Student: The target is the extradiol ring-cleavage dioxygenase LigAB LigA subunit domain-containing protein from Chloroflexota.

Target sequence: MSVYAIHKLLWLSEEDSEFRARLQSDPEEAMKGFAFTAEEVQALRNGDVHTLHQWGVSNFLMRVMPMHGLFGMTNETYRERIGKESPRLQV

Starting nanobody sequence: DVQLVESGGGSVQAGGSLRLSCAASGRTLSIVLYAWFRQAPGKEREFVVAIILFLEKTSYADSVKGRFTISVDNAKDTVYLQMNSLKPEDTAVYYCAASDGTRPSEGDIQYWGLGTQVTVSS

Modelled complex:
Amino acid sequence: MSVYAIHKLLWLSEEDSEFRARLQSDPEEAMKGFAFTAEEVQALRNGDVHTLHQWGVSNFLMRVMPMHGLFGMTNETYRERIGKESPRLQV
Amino acid sequence: DVQLVESGGGSVQAGGSLRLSCAASGRTLSIVLYAWFRQAPGKEREFVVAIILFLEKTSYADSVKGRFTISVDNAKDTVYLQMNSLKPEDTAVYYCAASDGTRPSEGDIQYWGLGTQVTVSS
Repeated sequence: MSVYAIHKLLWLSEEDSEFRARLQSDPEEAMKGFAFTAEEVQALRNGDVHTLHQWGVSNFLMRVMPMHGLFGMTNETYRERIGKESPRLQV
Repeated sequence: DVQLVESGGGSVQAGGSLRLSCAASGRTLSIVLYAWFRQAPGKEREFVVAIILFLEKTSYADSVKGRFTISVDNAKDTVYLQMNSLKPEDTAVYYCAASDGTRPSEGDIQYWGLGTQVTVSS
């Protein structure tokens, strides 16, 4: 249940262009509108998609981070971090 | 790596009620959406209802609005479909569905159950 706030933030960044712009320009202020733990703030702030994935954050929603440059993410850093030590998933 | 198992199907007379259950197991933490689809004999599988978990937002096909209700028990990873005022036209195999995305399109669904038969006799 703790990842719901993360999912909501990521969903809003796609659905609401004004929120996206605020998140891009002042991520700390934008995150204040959510009930994040200190650990969640740190993971988001650092673009730590490996940790977010471990917590169960949706891969579908997490792709918006490099797509919009959120938290300094680029496609290259996303591929590097999400692929680092990633286990093979069974479907 | 998510398994969905439906139960609660059966036969009922028109006007009756049934409650379907769908137990999810495996790596369920990243599931964002649960849905029910159904397929009547000779027809394509059609959308019935979906819920986006982090929004608690539901959407229903017009043919079932006011009669069917989706609910989720997150502690048990179980999805329910309460079906009231059943009609012969509701006869179908009902499938539980899950996705890590927010769109209830059949093509975007990642995980499907095997289905449970619902038969409504007049």

Tutor: Every structure and every verdict on binding here comes from computation, not from measurement.

Student: Numbering each chain sequentially, the first mutant is F54Q in the binder's CDR2, where F54 packs against target Y4, H7, K8, W11 and L61. What happens?

Tutor: The modelled interface deteriorates, and no reliable pose emerges. Glutamine is polar and flexible, so it probably cannot replace a flat, nonpolar ring among these helical residues.

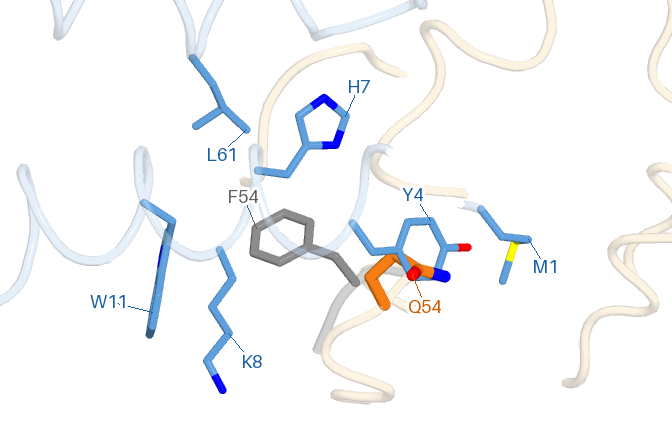
F54Q overlaid on the parent's pose near target Y4, H7, K8, W11 and L61, with the old side chain gray, the new one orange and the target blue. Each close-up shows one of several predicted models, with close polar atoms joined by dashes; the description keeps to bonds found in a majority of the models.

Student: What about V32Y, L55N and G101V together? V32 in CDR1 grazes target H7, S58 and L61, L55 in CDR2 rests on target K8 and W11, and G101 in CDR3 brushes target F60.

Tutor: This mutant is inferior by the score, and its placement is uncertain. Added bulk at 32 or 101, or polarity at 55, could be responsible.

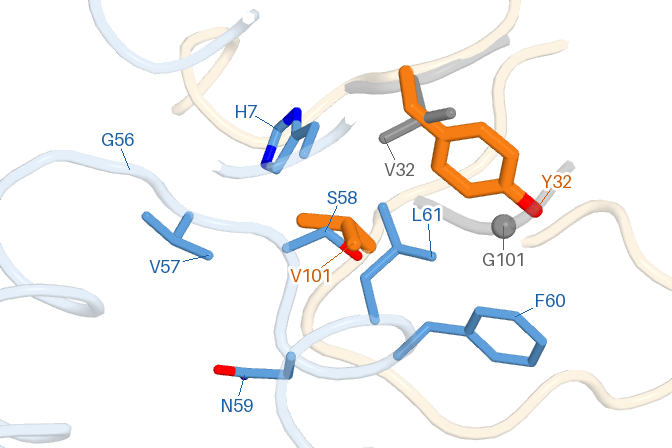
V32Y and G101V overlaid on the parent's pose, near target H7, S58, F60 and L61.

Student: In CDR3, D100 hydrogen-bonds through its backbone to target S58, and also bonds to the backbone of target F60. How does D100E fare?

Tutor: The modelled interface improves greatly, and this becomes the parent. E100 keeps the S58 bond, packs against S58 and F60, and bonds to the backbone of target N59 instead of F60. Binder S30 also gains a backbone-to-backbone bond with target G56. The extra methylene probably lets the same acidic group reach a better position.

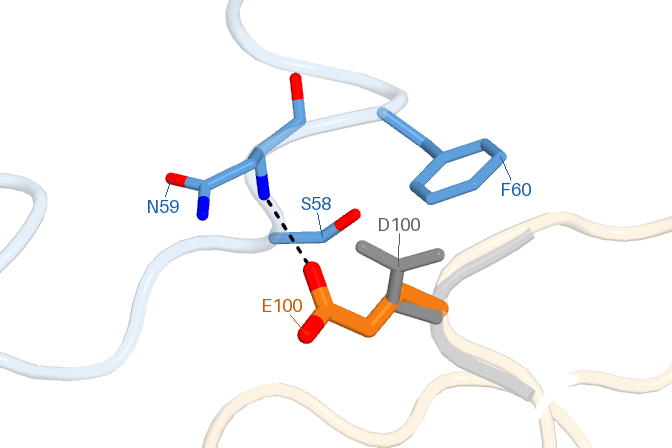
D100E beside target S58, N59 and F60.

Student: L29 in CDR1 makes only glancing contact with target V3, H7, W55 and G56. What does L29R do?

Tutor: It is superior by the score, so R29 is carried forward. Arginine skims the same residues, while binder L55 stops packing on target K8, so the contacts do not explain the gain.

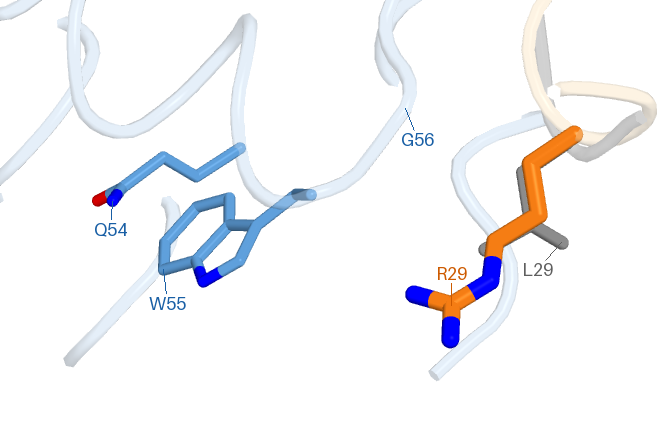
L29R beside target Q54, W55 and G56.

Student: That leaves binder L55 resting on target W11. And L55T?

Tutor: The modelled interface deteriorates. Threonine still packs on W11, but being shorter and more polar, it may cover the indole ring less well.

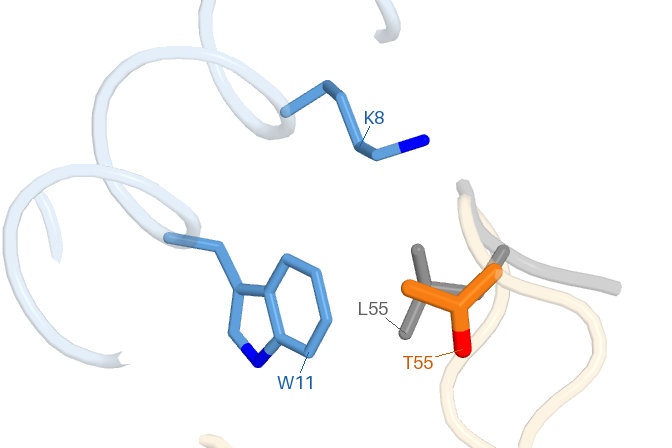
L55T beside target K8 and W11.

Student: Binder F54 still lies among target Y4, H7, K8, W11 and L61. What comes of F54W?

Tutor: The mutant is far inferior by the score. Tryptophan touches the same residues, so lost partners are not the explanation. Its larger ring system may fit the space poorly.

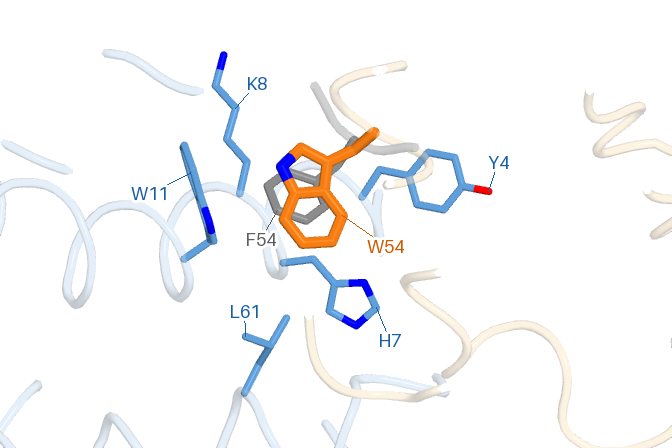
F54W among target Y4, H7, K8, W11 and L61.

Student: Consider R29S, V32P and S99A. Binder R29 lightly touches target V3, H7, W55 and G56, V32 now packs on target H7, and S99 in CDR3 has no lasting contact.

Tutor: The modelled interface deteriorates sharply. S29 and A99 behave much like their predecessors, but P32 only grazes target H7, S58 and L61. Binder F54 loses target L61, and E100 loses its bond to target N59. Proline may distort CDR1, though its effect is not isolated.

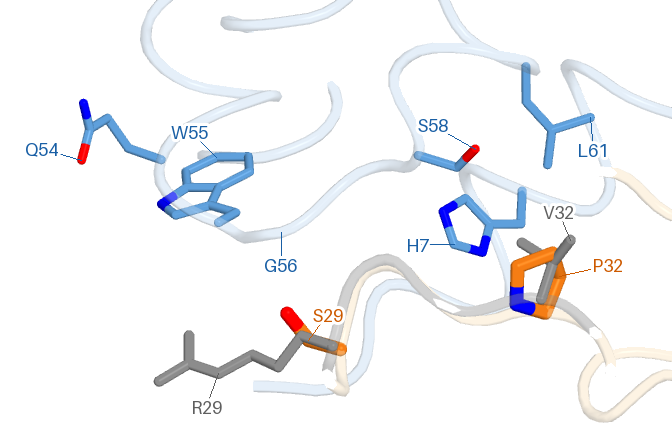
R29S and V32P near target H7, W55, G56, S58 and L61.

Student: How about R27Q, F54Q and E100S? R27 in CDR1 hydrogen-bonds to the side chain and backbone of target H53, F54 sits in its patch around target W11, and E100 engages target S58, N59 and F60.

Tutor: By the score it is far inferior, with no dependable pose. Separate anchoring points change at once. F54Q was already unfavorable alone, but the share of each substitution here is unknown.

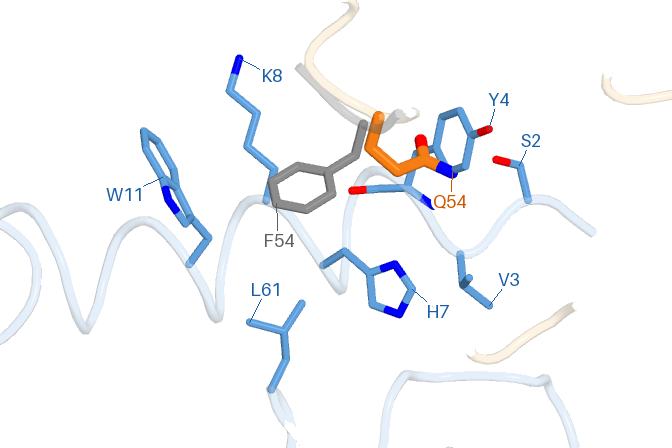
F54Q overlaid on the parent's pose, near target Y4, H7, K8, W11 and L61.

Student: What if R27Y alone replaces the arginine that bonds to target H53?

Tutor: The modelled interface deteriorates. Tyrosine gives up the H53 bonds and packs on target R88, while binder S30 now reaches the target G56 backbone through its side chain. The new packing apparently does not compensate for arginine's hydrogen bonds.

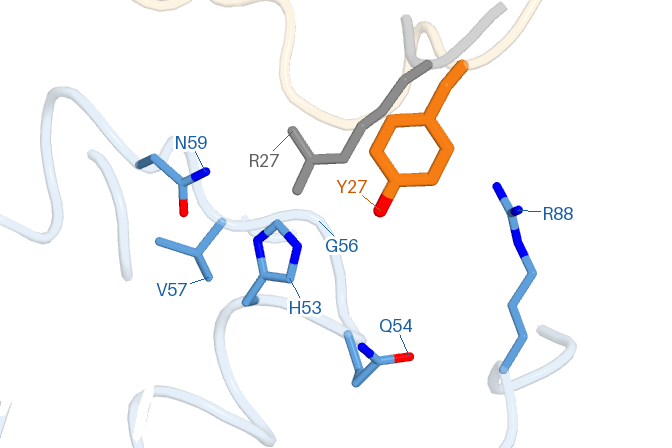
R27Y with target H53, G56, V57 and R88.

Student: And R27L, at that same binder contact with target H53?

Tutor: It is inferior by the score. Leucine finds no steady partner, although binder S30 gains packing on target G56. Both replacements suggest that this position benefits from a long hydrogen-bond donor.

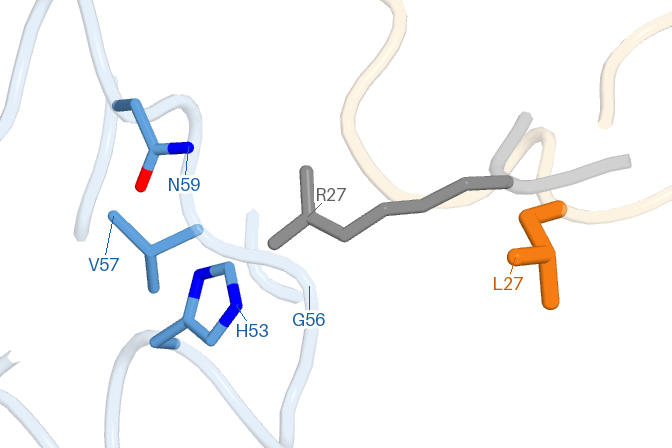
R27L near target H53, G56, V57 and N59.

Student: Take S30N, F54V and L55I. Binder S30 pairs its backbone with that of target G56, F54 contacts target Y4, H7, K8, W11 and L61, and L55 leans on W11.

Tutor: The modelled interface deteriorates badly, and the binder cannot be placed with confidence. Valine may leave much of the phenyl ring's space empty, but the other substitutions could also contribute.

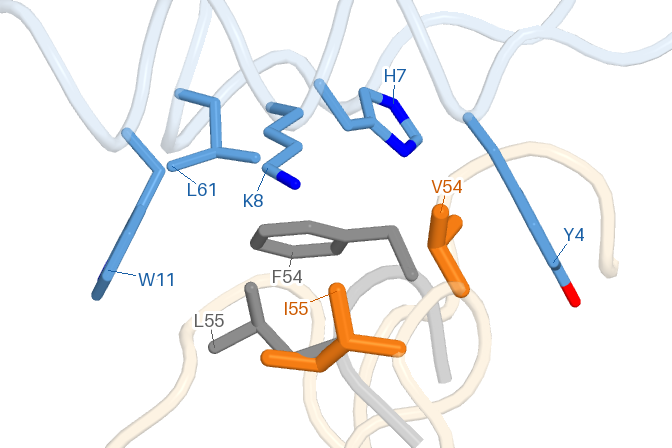
F54V and L55I overlaid on the parent's pose, near target Y4, H7, K8, W11 and L61.

Student: Binder E100 bonds to target S58 and N59 and packs on S58 and F60. What does E100D give in this parent?

Tutor: An interface that is inferior by the score. Aspartate keeps the S58 bond and F60 packing, but loses the S58 packing and bonds to the F60 backbone instead of N59. The charge is identical, which points to reach as the difference.

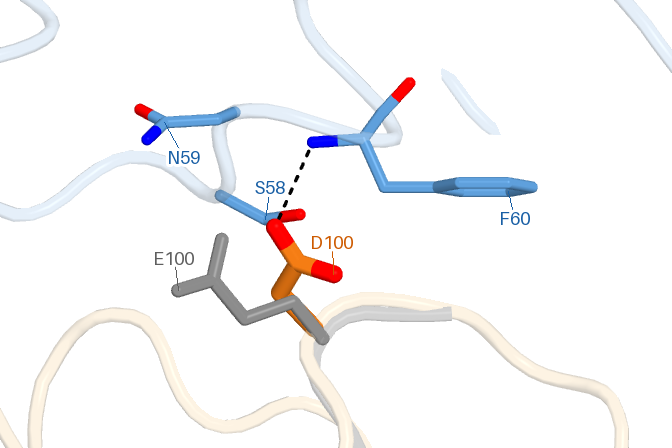
E100D beside target S58, N59 and F60.

Student: Suppose R29L, E100D and P104V come together. Binder R29 skims target V3, H7, W55 and G56, E100 holds the target's S58 to F60 stretch, and P104 in CDR3 has no steady contact.

Tutor: The modelled interface deteriorates greatly, leaving no trustworthy pose. Both earlier gains are undone, which probably matters, and removing the proline might also loosen CDR3.

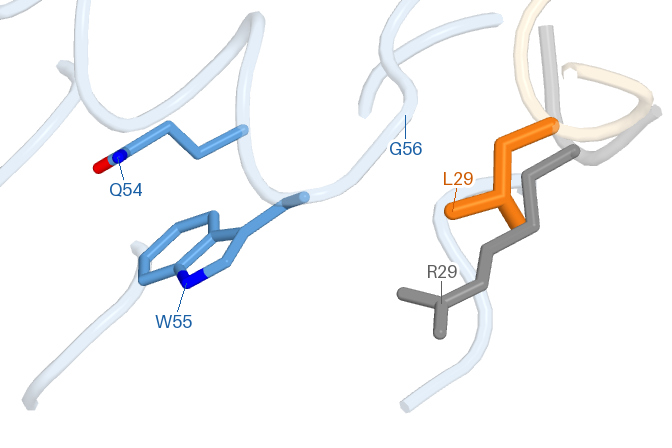
R29L overlaid on the parent's pose, near target Q54, W55 and G56.

Student: What of S30A, I31T and L53G? In CDR1, S30 has its backbone bond to target G56 and I31 has no steady partner. In CDR2, L53 packs on target Y4.

Tutor: This mutant is superior by the score and becomes the parent. A30 keeps the G56 bond, which needs no hydroxyl, T31 still has no steady contact, and G53 only brushes Y4. Binder R27 gains packing on target H53, and L55 regains target K8. Smaller side chains may let the loops settle closer, but no single substitution can take the credit.

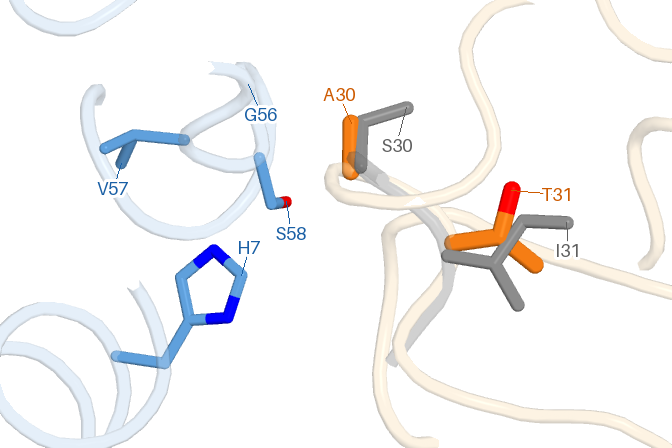
S30A and I31T near target H7, G56, V57 and S58.

Student: Binder E100 now bonds to target S58 and the N59 backbone, and packs on S58. How does E100W do?

Tutor: The modelled interface deteriorates steeply, with no credible pose. A bulky indole lacks the carboxylate that accepts a backbone hydrogen bond, and it may crowd the site.

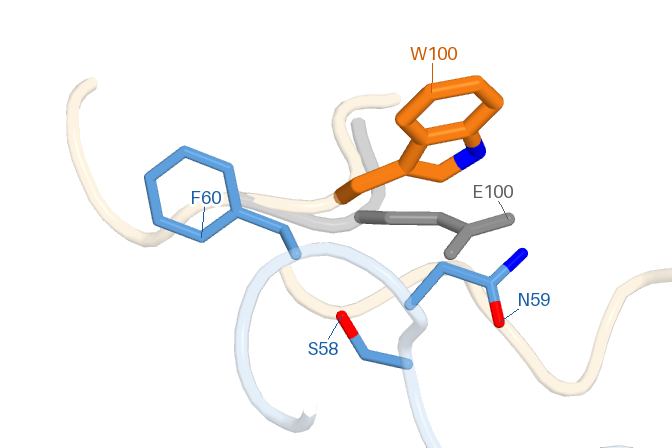
E100W overlaid on the parent's pose, near target S58, N59 and F60.

Student: And F54L, replacing the binder ring among target Y4, H7, K8, W11 and L61?

Tutor: It is far inferior by the score, and the pose is uncertain. Hydrophobicity alone seems insufficient. Taken with glutamine and tryptophan, leucine suggests that the site favors phenylalanine's particular size and flat shape.

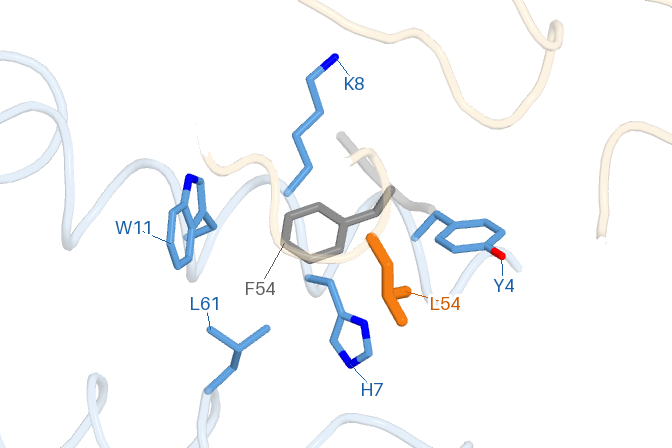
F54L with target Y4, H7, K8, W11 and L61.

Student: What does E100R do to the binder's contacts with target S58 and N59?

Tutor: The modelled interface deteriorates greatly. Arginine keeps the S58 bond, bonds to the N59 side chain instead of its backbone, and packs on target F60, as binder Q110 now does too. However, binder R27 loses its hold on target H53. The longer, positive side chain may shift the binder at CDR1's expense.

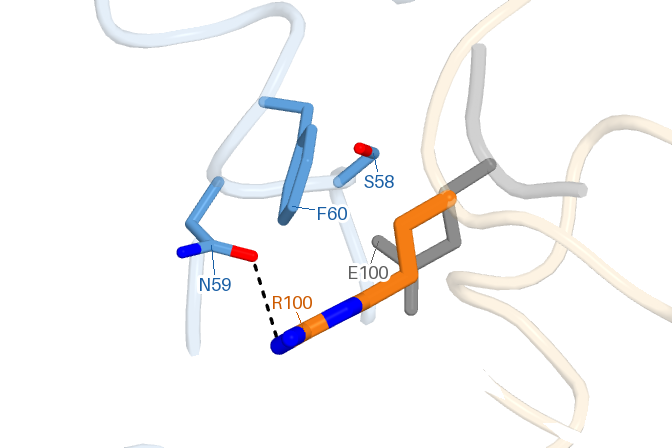
E100R beside target S58, N59 and F60.

Student: How about R29Q, A30S and G53L? In this parent, binder R29 bonds to the backbone of target W55 and packs on G56, A30 pairs backbones with G56, and G53 grazes target Y4.

Tutor: The result is inferior by the score. Q29 bonds to the backbone of target M1 instead, S30 only brushes target H7 and G56 to S58, and L53 packs on Y4 again. That packing apparently does not offset CDR1's lost bonds, though the substitutions cannot be separated.

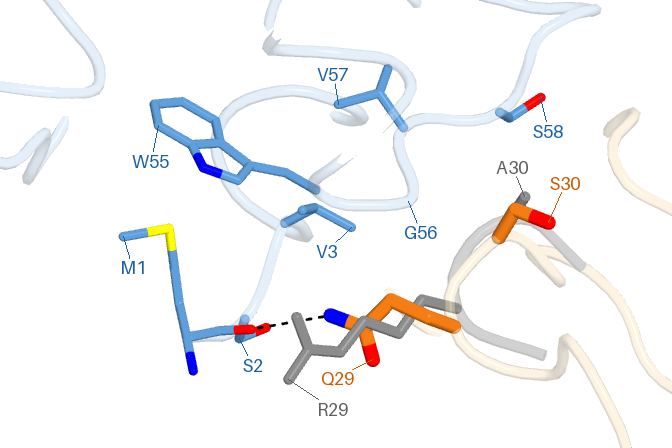
R29Q and A30S near target M1, W55, G56, V57 and S58.

Student: Which design is best overall?

Tutor: The one carrying L29R, S30A, I31T, L53G and D100E. It is far superior to the start by the score, and its interface is predicted with confidence.

Final sequence: DVQLVESGGGSVQAGGSLRLSCAASGRTRATVLYAWFRQAPGKEREFVVAIIGFLEKTSYADSVKGRFTISVDNAKDTVYLQMNSLKPEDTAVYYCAASEGTRPSEGDIQYWGLGTQVTVSS

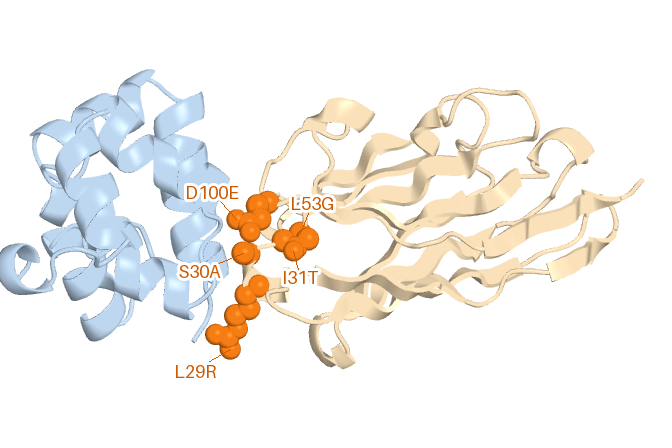
The final complex, with the target pale blue, the binder pale orange and the side chains that differ from the start as orange spheres.

Student: So what does this target want from a binder?

Tutor: The predictions favor phenylalanine at binder position 54, among target Y4, H7, K8, W11 and L61, with leucine at 55 covering K8 and W11. They favor glutamate at 100, long enough to reach the target N59 backbone while its own backbone bonds to S58.

In CDR1, they favor arginine at 27, bonding to target H53 and the V57 backbone, and arginine at 29, reaching the target W55 backbone. Binder A30 pairs backbones with target G56, V32 packs on target H7, and framework N74, never varied, bonds to target Y4. Small residues at 30, 31 and 53 are supported only as a set.

The predictions argue against a polar, aliphatic or larger residue at 54, threonine at 55, tyrosine or leucine at 27, and a shorter, bulky or positive side chain at 100.